# A Helical Minibinder for the YadA C-Terminal Domain

The surface to be covered is a long helix, striped with hydrophobic side chains and edged with charged ones, that leads to a patch of beta strands. It belongs to a YadA C-terminal domain-containing protein from Erwiniaceae, and our 94-residue minibinder lays two helices along it. All structures and binding outcomes here come from computation, not experiment.

Target sequence: ESQSRADGDASTLSSANTYTNGKVTAESQSRADGDASILSSANTYTNEVFSSFTADSNKKFESIDHKINKLSDRLNAAIAGSTAIASIPYVAEDSFSFGVGIGNYSNGNAVALGSQYKTSRNSNIRVNVSWDSTGNVASGAGFSAGW

Starting binder: DLIEKIKKYIEKSKEKKEKLREKEQKITKKIAEKIEKLKKSKTEKDEEELAENIKTGKEILKEINDFDEELEEEVEKYEEELEKEIKKKMKKNQ

Predicted complex (target, then binder):
Amino acid sequence: ESQSRADGDASTLSSANTYTNGKVTAESQSRADGDASILSSANTYTNEVFSSFTADSNKKFESIDHKINKLSDRLNAAIAGSTAIASIPYVAEDSFSFGVGIGNYSNGNAVALGSQYKTSRNSNIRVNVSWDSTGNVASGAGFSAGW
Amino acid sequence: DLIEKIKKYIEKSKEKKEKLREKEQKITKKIAEKIEKLKKSKTEKDEEELAENIKTGKEILKEINDFDEELEEEVEKYEEELEKEIKKKMKKNQ
């Protein structure tokens, strides 16, 4: 099945050359002006098919690169965001504190804000928000208690 | 670990891209050489070989396109998984 397509392409090129030669044979002296034009058109068509193949492949490789880079940028930014949250220094006095953290990982960057409220000596709540270099915002909240 | 999975997938995707680029470059060179040979000498054997090289090129282009489509699906999936994992960690991290 795929062989018949390749045979079709070869037959098309062979037919173009045969058609050109047949036309020259059938038309005696008018060939001098027409032969160069027919040959030039067949070569131009072949080169256009080849150029189209090359353009298609380059476009697809650009698309592939874009997707790989998109995932890489998103991952680096997410790691930077987690780093920013982990870097928030909380002051462990009185009932309330807040802080700022920053994070970097590869080409990813992020900032984070956090607040901590101690609901008792043995319990607290935190809320966090982060913004990263790919434009994503994440937020979270947590609670812990001890005894 | 999801982060490590994504890092490995990115690395393997870059390697597959480079292998596909090498295949494309090799067949492009073969096709160009056969086209030039046919300009000088018009044999049916050379025409058949050009057609076979064009067929191989189309198969390689299909491989490239299939990889591009796979990337679209997998990248979207990993981005969603990454977002969910971050939300889980922010909930647990108080």

Each variant is compared with the parent sequence, the best design so far. Substitutions are always in the binder, and the partners they contact are the target's.

## The long helix and adjoining strands

Problem: Glu24 hydrogen-bonds to target Ser57, Ile31 touches Phe50, and Glu83 has no steady partner. Up, down, or flat: binding after Glu24Gln + Ile31Met + Glu83Asn?

Solution: Flat, as predicted by the model. Gln24 and Met31 keep those contacts, and Asn83 hydrogen-bonds to target Arg74. Binder Glu72 loses its salt bridge to Lys67, perhaps offsetting that gain.

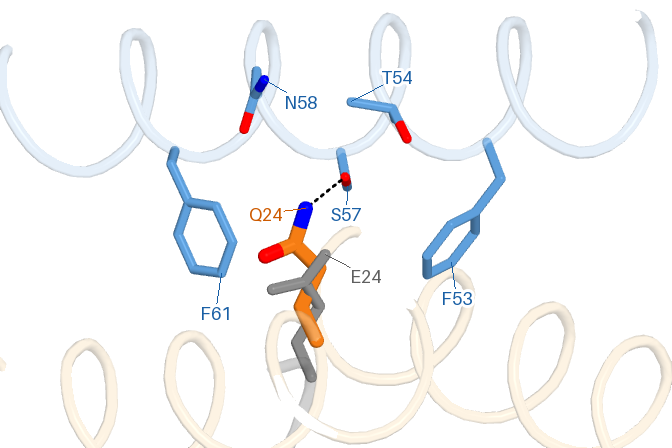
Glu24Gln near target Phe53, Ser57 and Phe61, with the old side chain gray, the new orange and the target blue. Only one of the repeated predictions is pictured each time, with dashes for its possible hydrogen bonds; the description keeps to bonds found in a majority of the models.

Problem: Arg21 contacts target Asn58 and Phe61, Tyr78 touches Leu71, and Leu82 nestles against Arg74, Leu75 and Ala78. Is Arg21Leu + Tyr78Phe + Leu82Phe a stronger binder or a weaker one?

Solution: Far weaker, by prediction. No reliable pose emerges, so contacts cannot explain why.

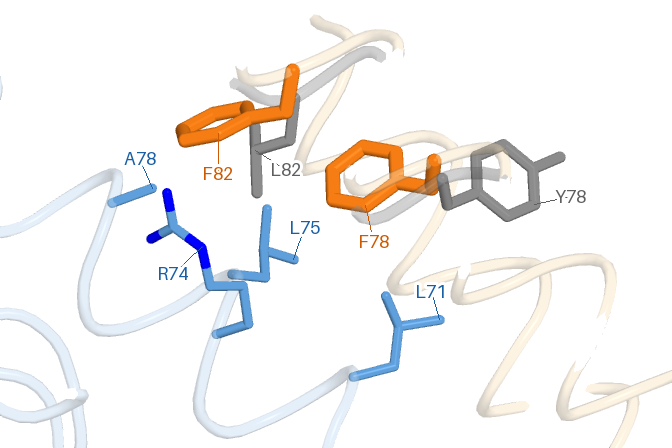
Leu82Phe and Tyr78Phe overlaid on the parent pose, near target Leu71, Arg74 and Leu75.

Problem: Glu47 lacks a steady partner, Leu61 covers target Phe53, Asp56 and Ser57, Met90 spans Ile85 and Ala138 through Gly140, and Gln94 touches Gly142. Is Glu47Ala + Leu61Met + Met90Ala + Gln94Asn neutral?

Solution: Yes, predicted binding is about unchanged. Met61 and Asn94 keep their partners while Ala90 only grazes the strand, suggesting that Met90's bulk is dispensable.

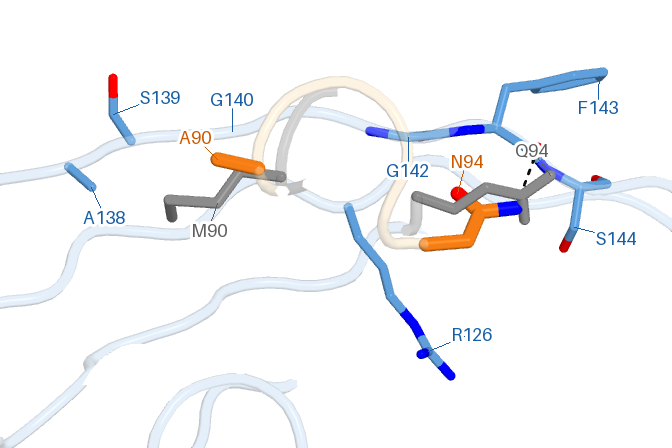
Gln94Asn and Met90Ala near target Ser139, Gly140 and Gly142.

Problem: Lys39 brushes target Asn47, Ile86 touches Ala78, and Met90 lies across the strand. Would Lys39Asp + Ile86Val + Met90Ala bind more weakly or more strongly?

Solution: More strongly, the model predicts, and this becomes the parent sequence. Asp39 hydrogen-bonds to target Asn43, Val86 keeps Ala78, and Ala90 makes a backbone hydrogen bond to Asn128. Binder Lys89 gains Ser82, and Asn93 gains Ile85 and Ala86. Smaller side chains may let this end settle closer, although Met90Ala brought no gain in its previous company.

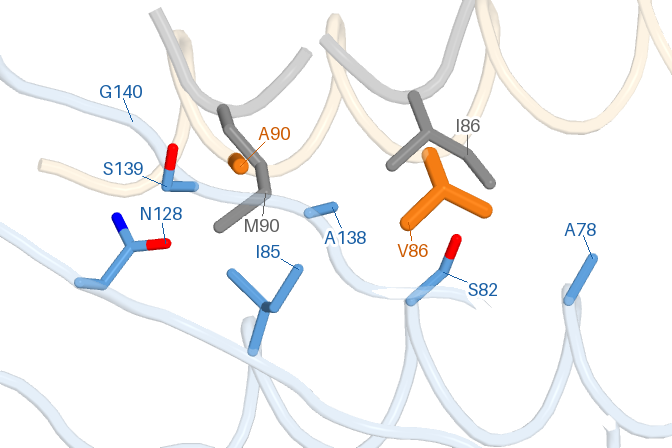
Met90Ala and Ile86Val near target Ala78, Ile85 and Asn128.

## The charged edge and its neighbors

Problem: Glu24 and Leu61 both contact target Phe53 and Ser57, Glu79 salt-bridges Lys70, and Glu83 grazes Asn136. Does Glu24Asp + Leu61Val + Glu79Phe + Glu83Asp send binding up, down, or nowhere?

Solution: Far down, in the prediction, with a shifted pose. Asp83 pairs with target Arg74, but Phe79 forfeits the Lys70 bridge. Asp24 and Val61 both lose Ser57, plausibly for lack of reach.

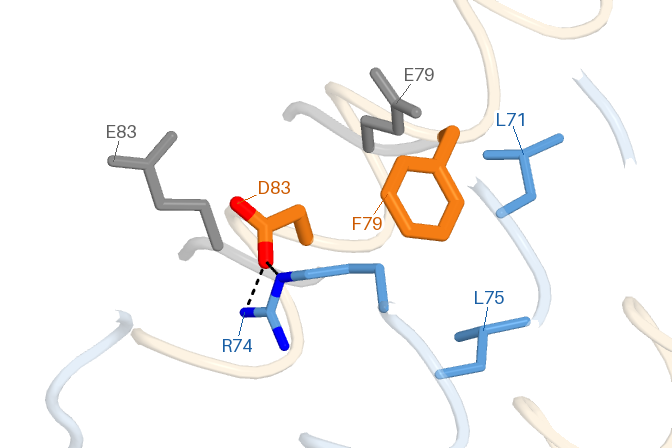
Glu79Phe and Glu83Asp near target Leu71 and Arg74, with the parent overlaid on the new pose.

Problem: Lys17 and Asp68 salt-bridge target Asp65 and Lys67 respectively, Ile54 touches Val49, and Leu82 sits against Leu75 and its neighbors. Which describes Lys17Tyr + Ile54Arg + Asp68Glu + Leu82Lys: stronger or weaker?

Solution: Much weaker, as modelled, and the pose moves. Glu68 bridges target Lys60 and Lys67, but Tyr17 loses Asp65, Arg54 makes only glancing contacts, and Lys82 has no steady partner. Putting charges at hydrophobic contacts probably contributes.

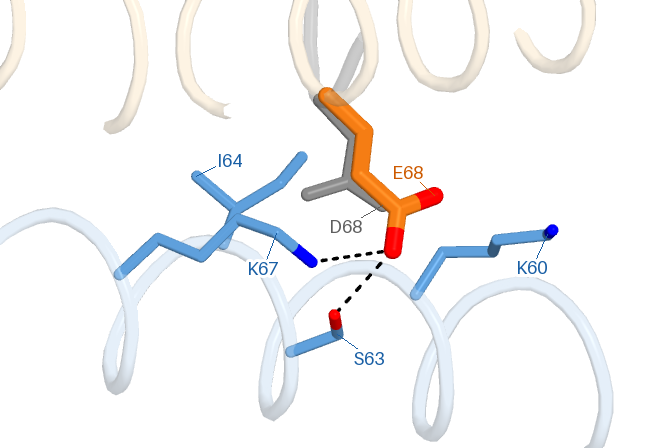
Asp68Glu near target Lys60, Ser63 and Lys67.

Problem: Ser13 touches target Ile68, Phe67 touches Ile64, and Lys89 touches Ser82. Is Ser13Glu + Phe67Ile + Lys89Leu neutral for binding?

Solution: Yes, by computation. Ile67 keeps target Ile64, while Glu13 and Leu89 only skim their partners, suggesting some latitude at these positions.

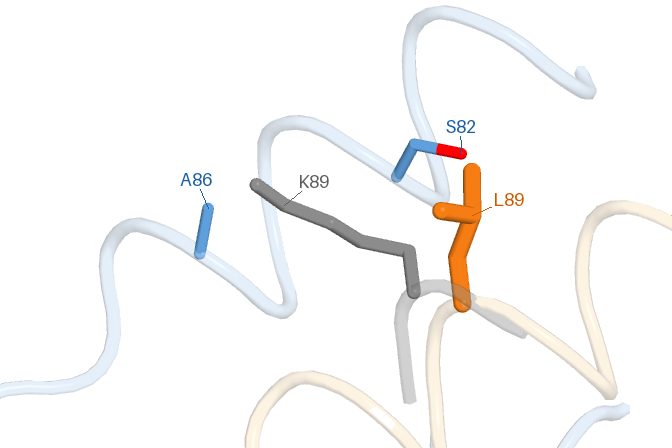
Lys89Leu near target Ser82 and Ala86.

## Along the hydrophobic stripe

Problem: Leu50 grazes target Thr46, Gly57 grazes Phe53, and Asn93 rests on Ile85 and Ala86. Would Leu50Glu + Gly57Asp + Asn93His weaken or strengthen binding?

Solution: Weaken it greatly, the model predicts, with no dependable pose. Asp57 might crowd target Phe53, but that is conjecture.

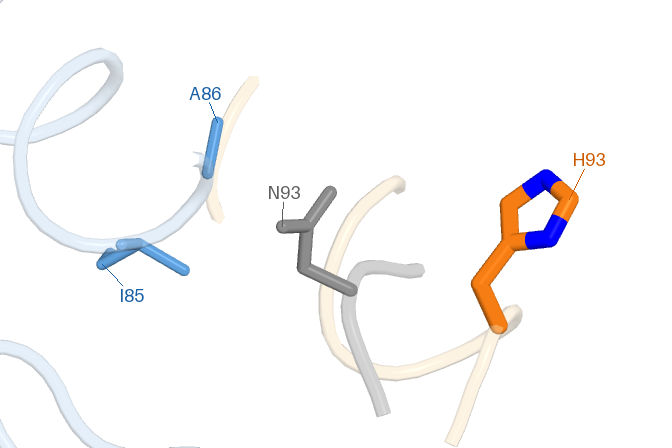
Asn93His overlaid on the parent pose, near target Ile85 and Ala86.

Problem: Tyr9 leans on target Leu71, Leu20 on Phe61, and Phe67 on Ile64. Up, down, or flat after Tyr9Phe + Leu20Phe + Phe67Ile?

Solution: Predicted binding is sharply down, and the pose is uncertain. Phe67Ile was tolerated earlier, so suspicion falls on the other two or on the combination.

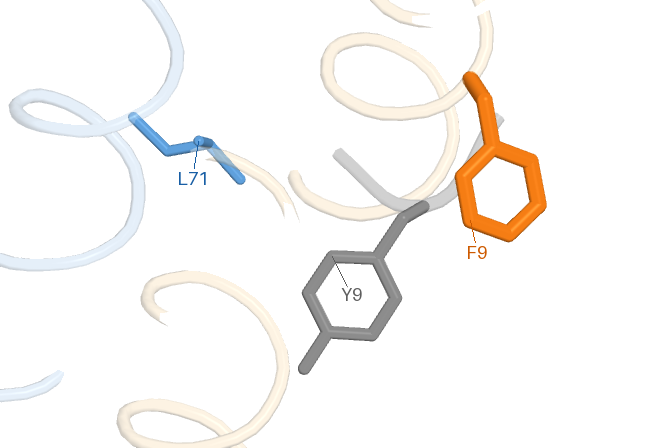
Tyr9Phe overlaid on the parent pose, near target Leu71.

Problem: Ser13 meets target Ile68, Ala32 meets Phe50, and Leu82 meets Arg74, Leu75 and Ala78. Does Ser13Ile + Ala32Ile + Leu82Tyr make a stronger binder or a weaker one?

Solution: A far weaker one, by prediction. Both isoleucines keep their partners, but Tyr82 retains only Ala78, and binder Ile6, Leu71 and Val75 lose packing. The ring may fit poorly where leucine sat.

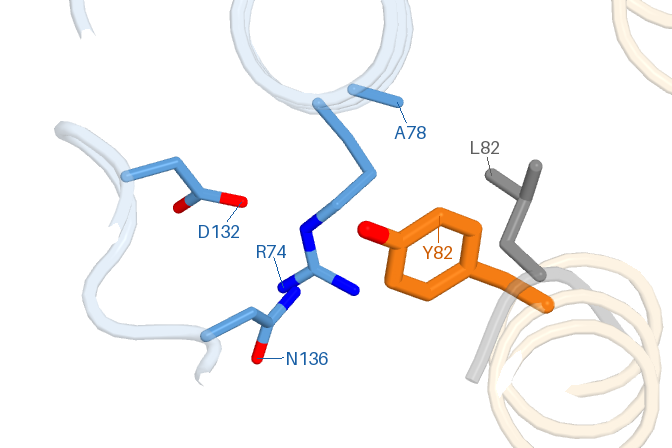
Leu82Tyr near target Arg74 and Ala78, with the parent overlaid on the new pose.

Problem: Leu20 touches target Phe61, Asp39 hydrogen-bonds to Asn43, Gly57 skims Phe53, and Asn93 touches Ile85 and Ala86. Is Leu20Met + Asp39Asn + Gly57Thr + Asn93Asp neutral?

Solution: No, it is predicted to be severely detrimental. Without a trustworthy pose the cause stays open, though positions 20, 57 and 93 also figured in earlier losses.

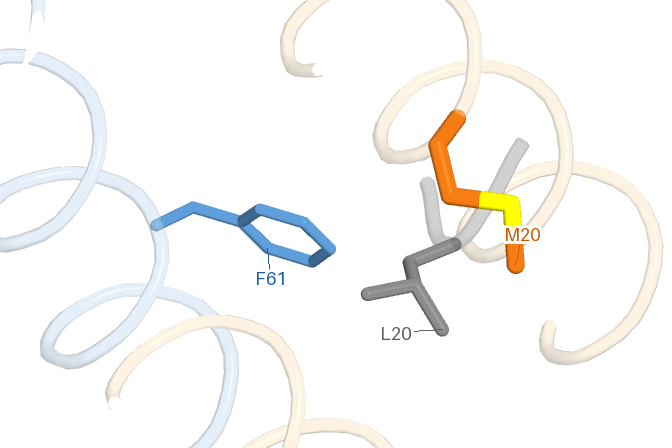
Leu20Met overlaid on the parent pose, near target Phe61.

Problem: Ile6 touches target Leu71 and Leu75, Leu61 covers Phe53, Asp56 and Ser57, Glu79 bridges Lys70, and Lys84 has no steady partner. Would Ile6Val + Leu61Met + Glu79Met + Lys84Glu bind more weakly or more strongly?

Solution: Much more weakly, as computed, with no convincing placement. Leu61Met was tolerated before, and removing the charge opposite target Lys70 is one possible cause.

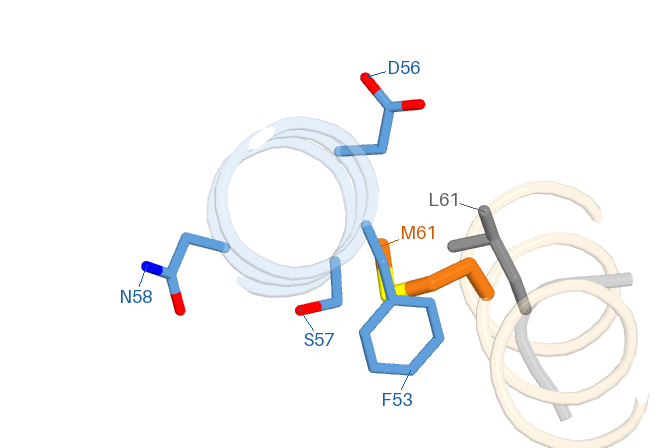
Leu61Met overlaid on the parent pose, near target Phe53, Asp56 and Ser57.

Problem: Ile6 and Tyr9 touch target Leu71, Asn65 hydrogen-bonds to Lys60, and the binder's own Leu71 covers Ile64, Lys67 and Ile68. Up, down, or flat after Ile6Asp + Tyr9Ile + Asn65Tyr + Leu71Gly?

Solution: Steeply down, in the model. Asp6 and Ile9 lose target Leu71, Tyr65 loses the hydrogen bond, and Gly71 scarcely reaches Lys67. Uncovering the hydrophobic stripe is a likely reason.

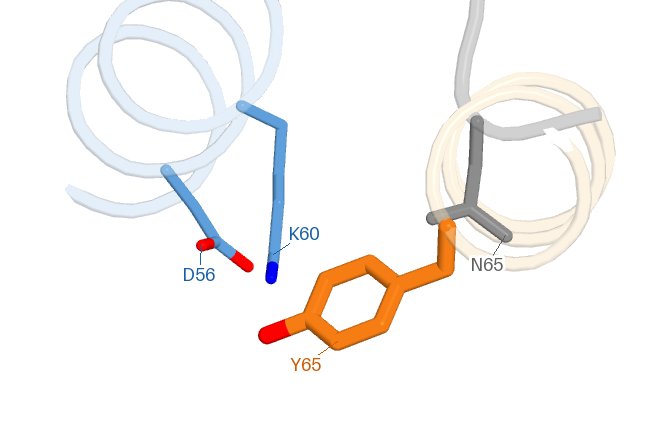
Asn65Tyr near target Asp56 and Lys60.

## Where helix meets sheet

Problem: Ile6 touches target Leu71 and Leu75, Glu24 hydrogen-bonds to Ser57, Glu83 grazes Asn136, and Lys87 grazes Ala138. Which describes Ile6Val + Glu24Gln + Glu83Asn + Lys87Glu: stronger or weaker?

Solution: Stronger, by prediction, and it becomes the parent sequence. Val6 keeps both leucines, and Gln24 touches Ser57 without the hydrogen bond. Asn83 hydrogen-bonds to target Arg74, while Glu87 rests on Ala138 and hydrogen-bonds to the Ser139 backbone. These polar anchors may explain the gain, but Gln24 and Asn83 also appeared in a neutral variant, and no substitution is isolated.

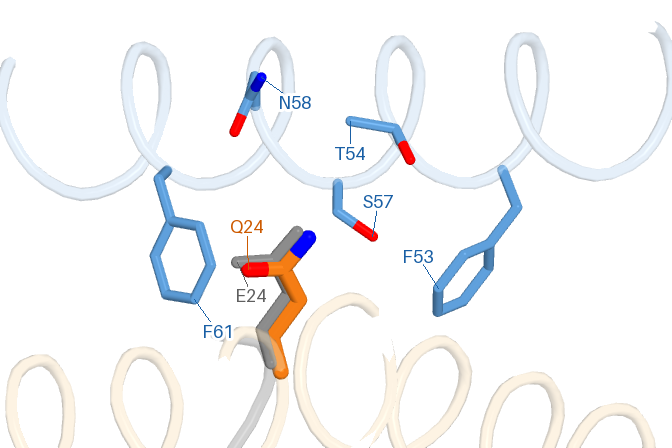
Glu24Gln near target Phe53, Ser57 and Phe61.

Problem: Ala90 and Asn93 form backbone-mediated hydrogen bonds with target Asn128 and Ile85 respectively, and Gln94 touches Arg126, Ala141 and Gly142. Is Ala90Asn + Asn93Met + Gln94Glu neutral?

Solution: No, predicted binding falls. Asn90 bonds to the target's Ala138 backbone instead, Met93 offers only packing, and Glu94 has no steady partner. A loosened tail may be responsible.

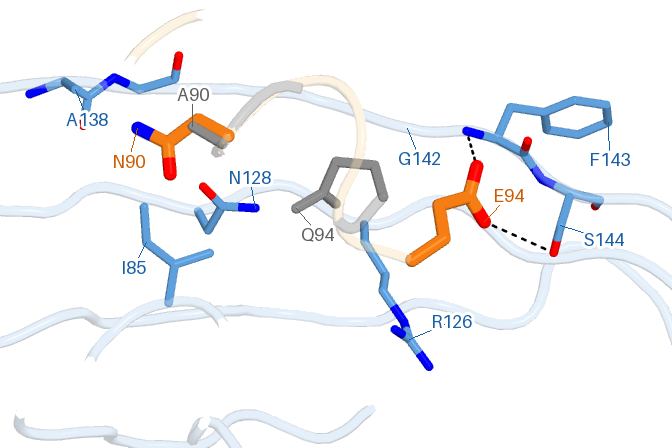
Ala90Asn and Gln94Glu near target Arg126, Asn128 and Ala138.

Problem: Ile10 touches target Leu71 and Ser72, Asn65 hydrogen-bonds to Lys60, and Leu82 contacts Arg74, Leu75 and Ala78. Would Ile10Asp + Asn65Met + Leu82Phe weaken or strengthen binding?

Solution: A large weakening is expected. Asp10 hydrogen-bonds to target Ser72 but abandons Leu71, Met65 merely touches Lys60, and Phe82 only brushes Arg74. Binder Asn83 also loses its Arg74 bond. Poorer hydrophobic packing probably contributes.

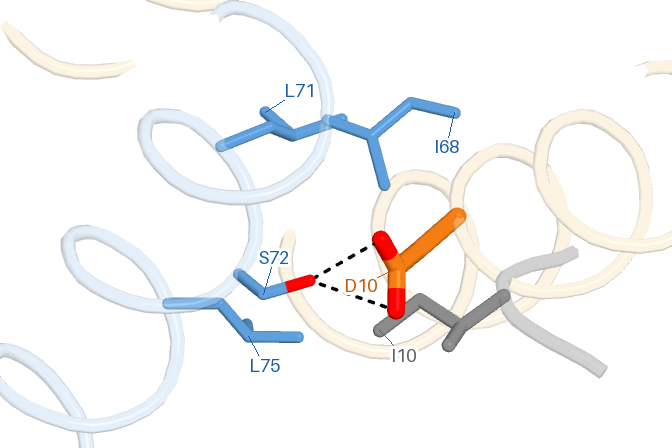
Ile10Asp near target Ile68, Leu71 and Ser72.

Problem: Leu50 grazes target Thr46, Leu61 covers Phe53, Asp56 and Ser57, Val86 touches Ala78, and Glu87 bonds to Ser139. Up, down, or flat after Leu50Val + Leu61Asn + Val86Ile + Glu87Lys?

Solution: Down, the model says. Val50 still grazes Thr46 and Ile86 adds Ser82, but Asn61 keeps only Phe53 and Lys87 loses the backbone bond. Either loss could account for the decline.

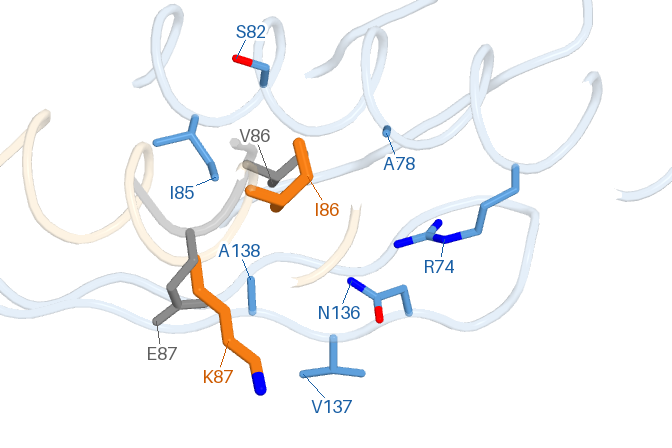
Val86Ile and Glu87Lys near target Ala78, Ser82 and Ala138.

## The whole interface

The best predicted design carries Lys39Asp + Ile86Val + Met90Ala together with Ile6Val + Glu24Gln + Glu83Asn + Lys87Glu.

Final binder: DLIEKVKKYIEKSKEKKEKLREKQQKITKKIAEKIEKLDKSKTEKDEEELAENIKTGKEILKEINDFDEELEEEVEKYEEELNKEVEKKAKKNQ

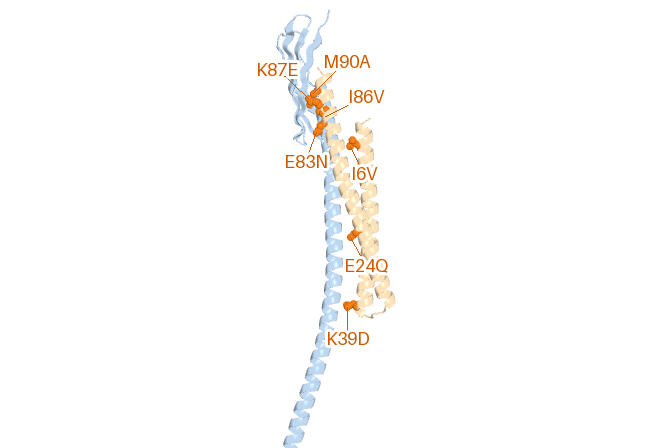
The final complex, with the target pale blue, the binder pale orange and substituted side chains as orange spheres.

What does this target want? Because substitutions came in groups, each preference is an inference. The predictions favor continuous hydrophobic cover: binder Val6 or Ile6, Tyr9 and Ile10 around target Leu71, binder Leu20 on Phe61, leucine or methionine at 61 against Phe53, binder Leu71 on Ile64 and Ile68, and especially binder Leu82 beside Leu75 and Ala78.

Along the edge, they favor complementary charges, with binder Lys17, Asp68 and Glu79 facing target Asp65, Lys67 and Lys70. Near the strands, they favor compact Val86 and Ala90, hydrogen bonds from Asn83, Glu87 and Asn93, and an uncharged amide at 94.

They disfavor variants with rings or lysine at binder position 82, aspartate at 6 or 10, glycine at 71, valine or asparagine at 61, a hydrophobic residue at 79, or replacements for Leu20 and Gly57.